Antibody Fv designs against a Massilia murein endopeptidase

Target, penicillin-insensitive murein endopeptidase from an unclassified Massilia (possibly one domain): MLPQGYEGGGYYTYGTPDQGRSQYAHPRLMTLIGLVAEAWAAIDERKFGVGNISLADGVKHPDHATHRSGLEVDVRPVRKDGRRLPCSIHDAQYDREATTKLIALFRKNAALKVVLFNDLAIPHVTPAKGHHDHFHIQLLGAK

Starting Fv, numbered sequentially along each chain: VH: EVQLVESGGGLIQPGGSLRLSCAASGLTLEKYEISWVRQAPGKGLEWVSVLEVVDTTYYAGSVKGRFTISRDNSKNTLYLQMNSLRAEDTAVYYCARLKGPRGMDVWGQGTTVTVSS VL: DIQMTQSPSSLSASVGDRVTITCRASQSIGSYLNWYQQKPGKAPKLLIYAASKLQSGVPSRFSGSGSGTDFTLTISSLQPEDFATYYCQQLRYGSDITFGPGTKVDIK

Backbone model:
Amino acid sequence: MLPQGYEGGGYYTYGTPDQGRSQYAHPRLMTLIGLVAEAWAAIDERKFGVGNISLADGVKHPDHATHRSGLEVDVRPVRKDGRRLPCSIHDAQYDREATTKLIALFRKNAALKVVLFNDLAIPHVTPAKGHHDHFHIQLLGAK
Amino acid sequence: EVQLVESGGGLIQPGGSLRLSCAASGLTLEKYEISWVRQAPGKGLEWVSVLEVVDTTYYAGSVKGRFTISRDNSKNTLYLQMNSLRAEDTAVYYCARLKGPRGMDVWGQGTTVTVSS
Amino acid sequence: DIQMTQSPSSLSASVGDRVTITCRASQSIGSYLNWYQQKPGKAPKLLIYAASKLQSGVPSRFSGSGSGTDFTLTISSLQPEDFATYYCQQLRYGSDITFGPGTKVDIK
Repeated sequence: MLPQGYEGGGYYTYGTPDQGRSQYAHPRLMTLIGLVAEAWAAIDERKFGVGNISLADGVKHPDHATHRSGLEVDVRPVRKDGRRLPCSIHDAQYDREATTKLIALFRKNAALKVVLFNDLAIPHVTPAKGHHDHFHIQLLGAK
Repeated sequence: EVQLVESGGGLIQPGGSLRLSCAASGLTLEKYEISWVRQAPGKGLEWVSVLEVVDTTYYAGSVKGRFTISRDNSKNTLYLQMNSLRAEDTAVYYCARLKGPRGMDVWGQGTTVTVSS
Repeated sequence: DIQMTQSPSSLSASVGDRVTITCRASQSIGSYLNWYQQKPGKAPKLLIYAASKLQSGVPSRFSGSGSGTDFTLTISSLQPEDFATYYCQQLRYGSDITFGPGTKVDIK
């Protein structure tokens, strides 16, 4: 189950669960976040921000179209100052090198369908409208 | 508790090669980022190389192409292969755990390399 | 490349004195500046990270300040064990790590 407002060892959560209801994430996504957070905490004292996770119930979401619920997550880019604030690739506080390593940790710990992010200097990301202040991770299907 | 111990230093002629070792106890090197830092006699600290957990390697310009950082996970040991040694490579060599912006929070005692014609 | 300078290169001070050491980066590094202490024959020891955060186990008489290009290490009341050389360091992930040239502090 997704911890609401809970702070893990290497990550924090931002945003509010939809309408105060419990959010559900696929167990594979929760495992991935946990593995990456553990690996990150061993190499960096800053925590990364975990945000919008699609609802796992597969029902009632108006934008529910062609993807599996609970297999997607938004992550904030790393800030140089380590503050738990939004960060755009255009901000002076944006830490590209740290964000590159964080994305590489996600790719190392799961088979990913896509990483959407607008910093094209980072390998293996796909640009998409509105992805300047978070990167979007999508797991391959639930098999 | 956590300890890094360097070894393999010695006296070598210019153009020679040495391999330094950094053995770890109290941590699994594979999970951490370890850097090499050197200090010439009477001089300041100079960063040399780092091996990241995502297997990316970086080198100072002064050693790039001559030095190679690597790790043997079965021995929990980091290595610095130093080829084509020069007099200016004479230094005490430290390994240190690198923790992002915190920098180097655990250091070994150093091993001495002397390159003398 | 980012060049780091430190001043003074050396100083002498008495026990109890307030000591200030400065470090300058050739371009802005935000707050990613660390301070190390090194005593003769010993490995360096981390004192301050992120410009102003005190490493665990470091006495509170040490403090750091600054951001951007100009940084300061202060020892509020110098002790005999503070005889050492102090290095600043800028650090970026995966591309650039540079130490300053050092400041030697001698106890009078």

The site comprised helical target residues A41–I43, E97, K101, A104, L105 and K108, and loop residues D44–R46, K80 and D95. All structures and outcomes here were computed, and none was measured. Each design was compared with the reference, the best sequence up to that point.

Design 1. Due to heavy-chain Y32V/V54Q and light-chain Y93D/S95N, the predicted interaction was severely undermined. No reliable binding geometry emerged. Light-chain Y93 had lain against target W40, D44, E97, A98 and K101, so an aspartate there may have been repelled by the acids. The other mutations could also have contributed.

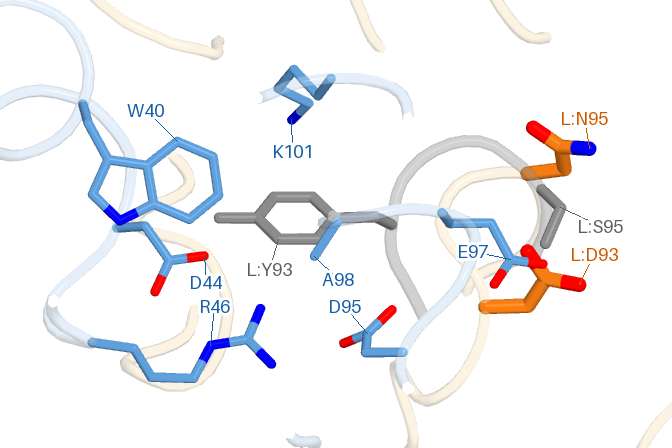
Light-chain Y93D/S95N overlaid on the earlier pose near target D44 and E97, with old side chains gray, new ones orange and target residues blue. These views use one predicted model apiece and draw its polar contacts as dashes; only those that persist from model to model count as bonds in the text.

Design 2. Under heavy-chain E33R and light-chain Y32P, predicted affinity moved sharply downward. The complex could not be modelled with confidence. Heavy-chain E33 had formed a salt bridge with target K101, which arginine would probably repel. Proline also removed the light-chain tyrosine that hydrogen-bonded to target R46 and the R79–D81 backbone.

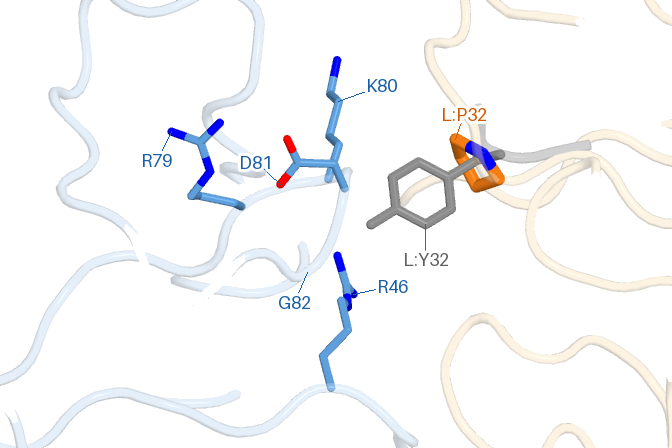
Light-chain Y32P overlaid on the earlier pose beside target R46 and R79–G82.

Design 3. Introduced into the reference, heavy-chain G100R and light-chain Y93S produced a predicted gain in binding. Heavy-chain R100 kept the backbone hydrogen bond to target I43 and added another to E45, while heavy-chain R102 gained a salt bridge with E45. Light-chain S93 traded the tyrosine's broad packing for a hydrogen bond to target E97. Closer pairing of CDR-H3 with the acidic loop may have outweighed that lost packing. Both mutations were carried forward.

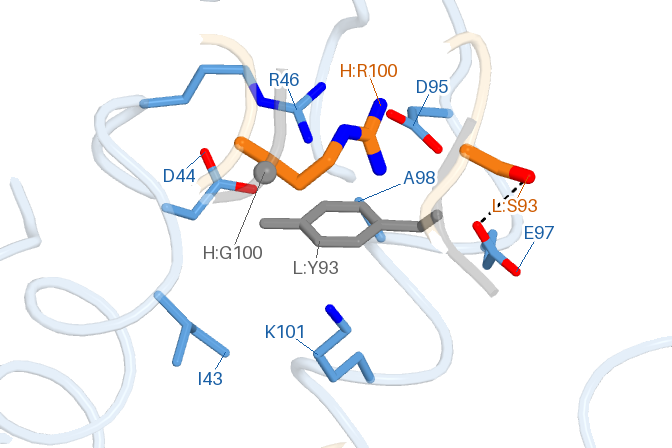
Heavy-chain G100R and light-chain Y93S near target I43, D44 and E97.

Design 4. In this binder, heavy-chain R102P and light-chain Y32G/G94P/S95G greatly reduced predicted binding. The Fv had no dependable placement. The mutations removed heavy-chain R102's salt bridge to target E45, light-chain Y32's packing on K80 and the light-chain S95 side chain beside E97. The prolines may also have distorted their loops.

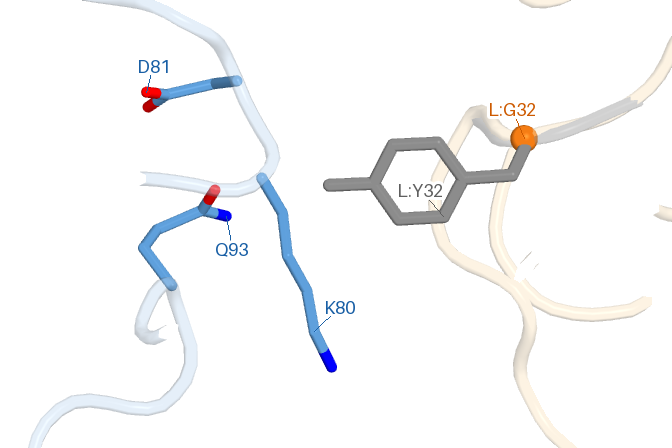
Light-chain Y32G overlaid on the earlier pose near target K80 and D81.

Design 5. For the heavy-chain P101L and light-chain R92L variant, the predicted strength of binding grew. The proline had only grazed target D44–R46, whereas leucine rested against E45 and R46, plausibly along their aliphatic stems. Heavy-chain K99 also gained a salt bridge with target E45. Light-chain position 92 made no persistent contact before or after, though an indirect effect remained possible. This became the reference.

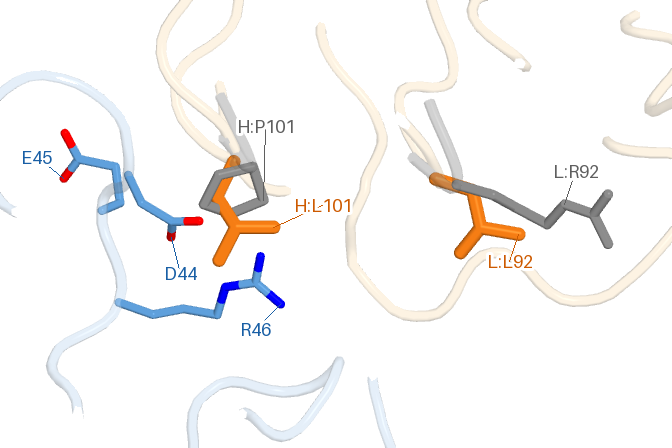
Heavy-chain P101L and light-chain R92L, with target D44, E45 and R46.

Design 6. Due to heavy-chain E33D/E52D and light-chain Y32F/G94L, the modelled interaction was reinforced. The shorter heavy-chain acids retained their salt bridges to target K101. Light-chain F32 gave up hydrogen bonding but packed against target R46 and K80, and light-chain L94 added packing on E97. Heavy-chain R100 gained a salt bridge with target D95. No single mutation could be credited, and all were kept.

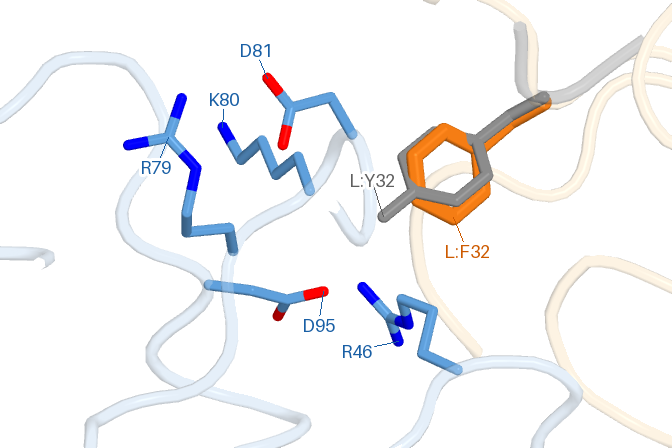
Light-chain Y32F beside target R46 and K80.

Design 7. Under heavy-chain V54R and light-chain Y49N, computed affinity fell steeply. The model found no convincing complex. Heavy-chain V54 had sat on target A104 and L105, a nonpolar patch near K101 that probably suited a long cation poorly. Light-chain Y49, in the framework, had only brushed target E45.

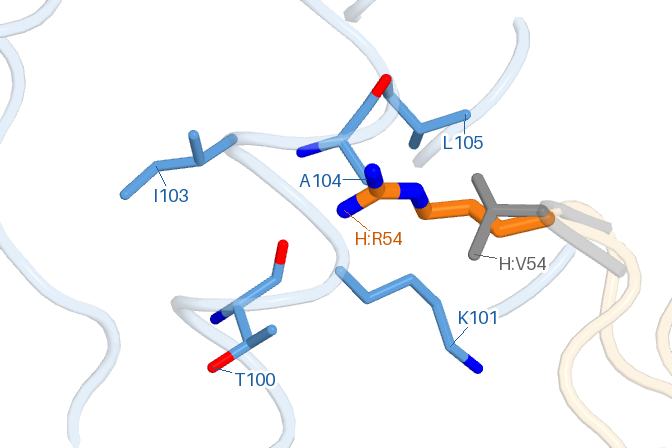
Heavy-chain V54R overlaid on the earlier pose near target K101, A104 and L105.

Design 8. Introduced into the reference, heavy-chain V53Y/K99F produced a large loss in predicted binding. The binding mode became uncertain. Heavy-chain V53 had packed on target I43, where tyrosine may have been too bulky. Heavy-chain K99 had run along target A42–E45, bonding to the A41 backbone and the E45 carboxylate, and phenylalanine's ring could supply neither bond.

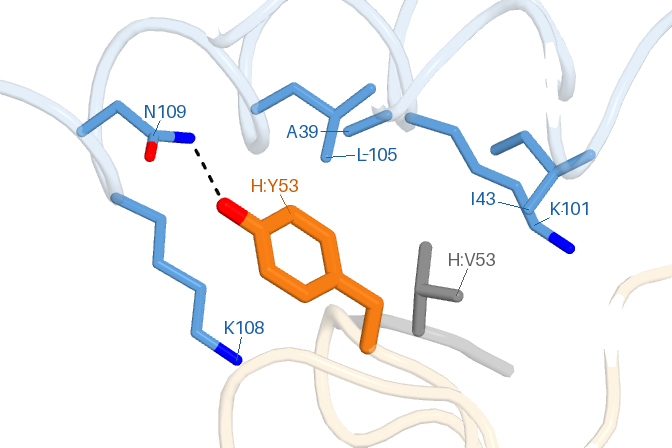
Heavy-chain V53Y near target I43, L105 and K108.

Design 9. In this binder, heavy-chain D33T/R100T markedly reduced predicted binding. No trustworthy pose was obtained. Neutral threonines could replace neither heavy-chain D33's salt bridge to target K101 nor R100's to target D95 and E97. Losing charge pairing on both sides was a plausible cause.

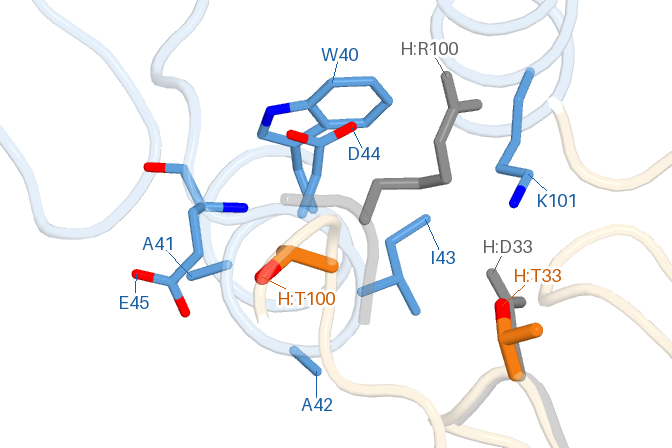
Heavy-chain D33T/R100T overlaid on the earlier pose near target I43–E45 and K101.

Design 10. For the heavy-chain D33Y and light-chain S93T variant, the predicted strength of binding persisted at about the same level. Heavy-chain Y33 still packed on target I43 but lost the K101 salt bridge, while heavy-chain Y58 gained a hydrogen bond to that lysine, perhaps compensating. Light-chain T93 lost the hydrogen bond to target E97. Neither interaction appeared essential, and the reference was unchanged.

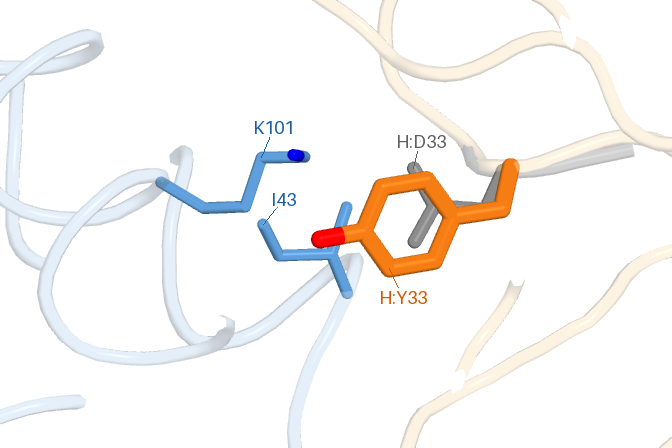
Heavy-chain D33Y beside target I43 and K101.

Design 11. Due to heavy-chain K99N and light-chain F32D, the predicted interaction was undermined. Asparagine hydrogen-bonded to the target E45 backbone but lost the salt bridge and the bond to A41. Light-chain D32 scarcely reached target K80, despite their opposite charges. Salt bridges from heavy-chain D52 to target K101 and from heavy-chain R100 to target E97 also disappeared, suggesting wider loosening.

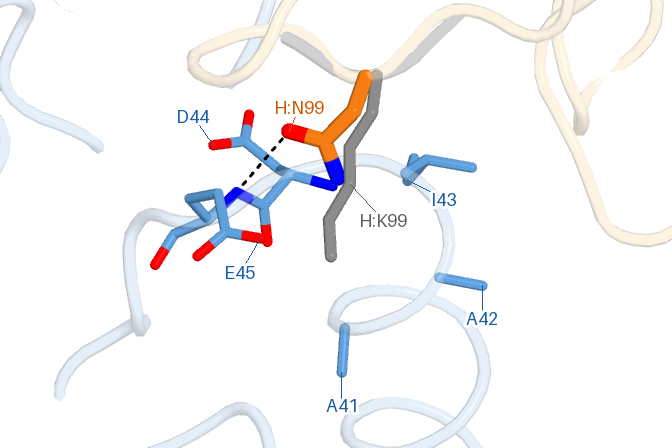
Heavy-chain K99N along target A41–E45.

Design 12. Under light-chain S93A/S95Q, predicted affinity hardly moved. Light-chain A93 gave up the hydrogen bond to target E97, while light-chain Q95 gained one through its backbone. The serine hydroxyl at light-chain 93 again seemed dispensable, and the reference stood.

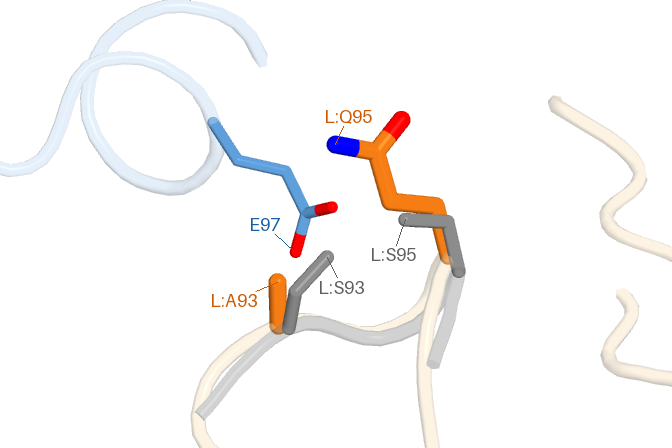
Light-chain S93A/S95Q beside target E97.

Design 13. Introduced into the reference, heavy-chain D33E/V54I/R100F and light-chain Y49K produced a large predicted loss in binding. Heavy-chain F100 kept the backbone bonds to target I43 and E45 but lost the salt bridges to D95 and E97. Heavy-chain E33 still paired with target K101, though heavy-chain D52 no longer did. Heavy-chain I54 shifted from target L105 toward K101, and light-chain K49 made no lasting contact. Weaker charge pairing was a likely contributor.

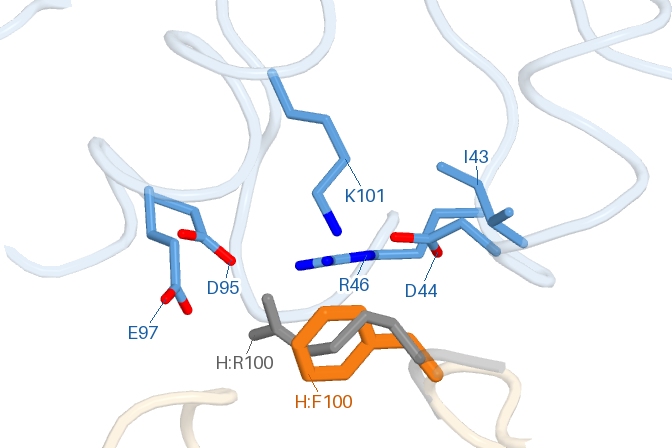
Heavy-chain R100F near target D44, D95 and E97.

Design 14. In this binder, heavy-chain K99T and light-chain F32Q/S93N/L94F reduced predicted binding. Heavy-chain T99 made only glancing contact with target I43, as did light-chain Q32 with K80. Light-chain N93 and F94 stayed in contact with target E97. As in design 11, heavy-chain D52 lost its salt bridge, and the effects of replacing the lysine and the aromatic ring could not be separated.

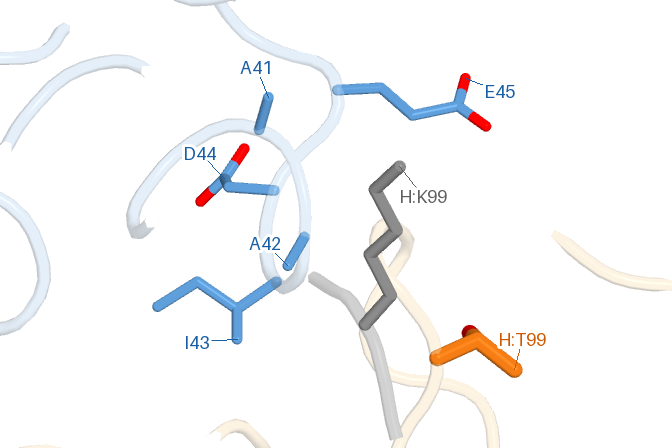
Heavy-chain K99T along target A41–E45.

Design 15. For the heavy-chain D33P and light-chain L94I variant, the predicted strength of binding shrank drastically. The Fv could not be placed reliably. Since design 10 had tolerated losing heavy-chain D33's charge, proline's backbone constraint was a likelier cause than charge alone. Isoleucine's branching might also have disturbed the light-chain backbone bond to target E97.

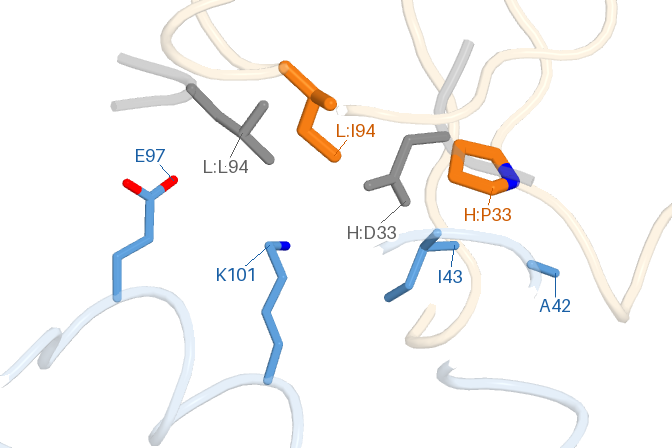
Heavy-chain D33P and light-chain L94I, with target I43, E97 and K101.

Design 6 was the best overall, with a confidently modelled interface and far better predicted binding than the start. It carried heavy-chain E33D/E52D/G100R/P101L and light-chain Y32F/R92L/Y93S/G94L.

Final sequence: VH: EVQLVESGGGLIQPGGSLRLSCAASGLTLEKYDISWVRQAPGKGLEWVSVLDVVDTTYYAGSVKGRFTISRDNSKNTLYLQMNSLRAEDTAVYYCARLKRLRGMDVWGQGTTVTVSS VL: DIQMTQSPSSLSASVGDRVTITCRASQSIGSFLNWYQQKPGKAPKLLIYAASKLQSGVPSRFSGSGSGTDFTLTISSLQPEDFATYYCQQLLSLSDITFGPGTKVDIK

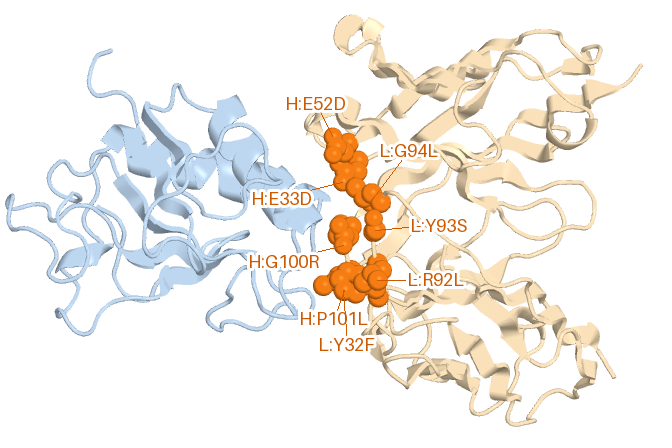
The final complex, with the target pale blue, the binder pale orange and side chains differing from the start as orange spheres.

The predictions favored a cationic CDR-H3 against the target's acidic residues: heavy-chain K99 and R102 at E45, and R100 at D95 and E97, with its backbone bonded to I43 and E45. Target K101 was best served by aspartates at heavy-chain 33 and 52, although tyrosine was tolerated at 33. Compact valines at heavy-chain 53 and 54 suited target I43, A104 and L105. Nonpolar side chains fitted against the charged residues, with heavy-chain L101 on target E45 and R46, light-chain F32 on R46 and K80, and light-chain L94 on E97. Light-chain 93 accepted small, neutral residues.

The predictions argued against replacing heavy-chain K99 or R100 with neutral residues, removing the ring at light-chain 32, placing arginine near target K101, or introducing proline into the contacting loops. Because every design combined mutations, these preferences remained inferences.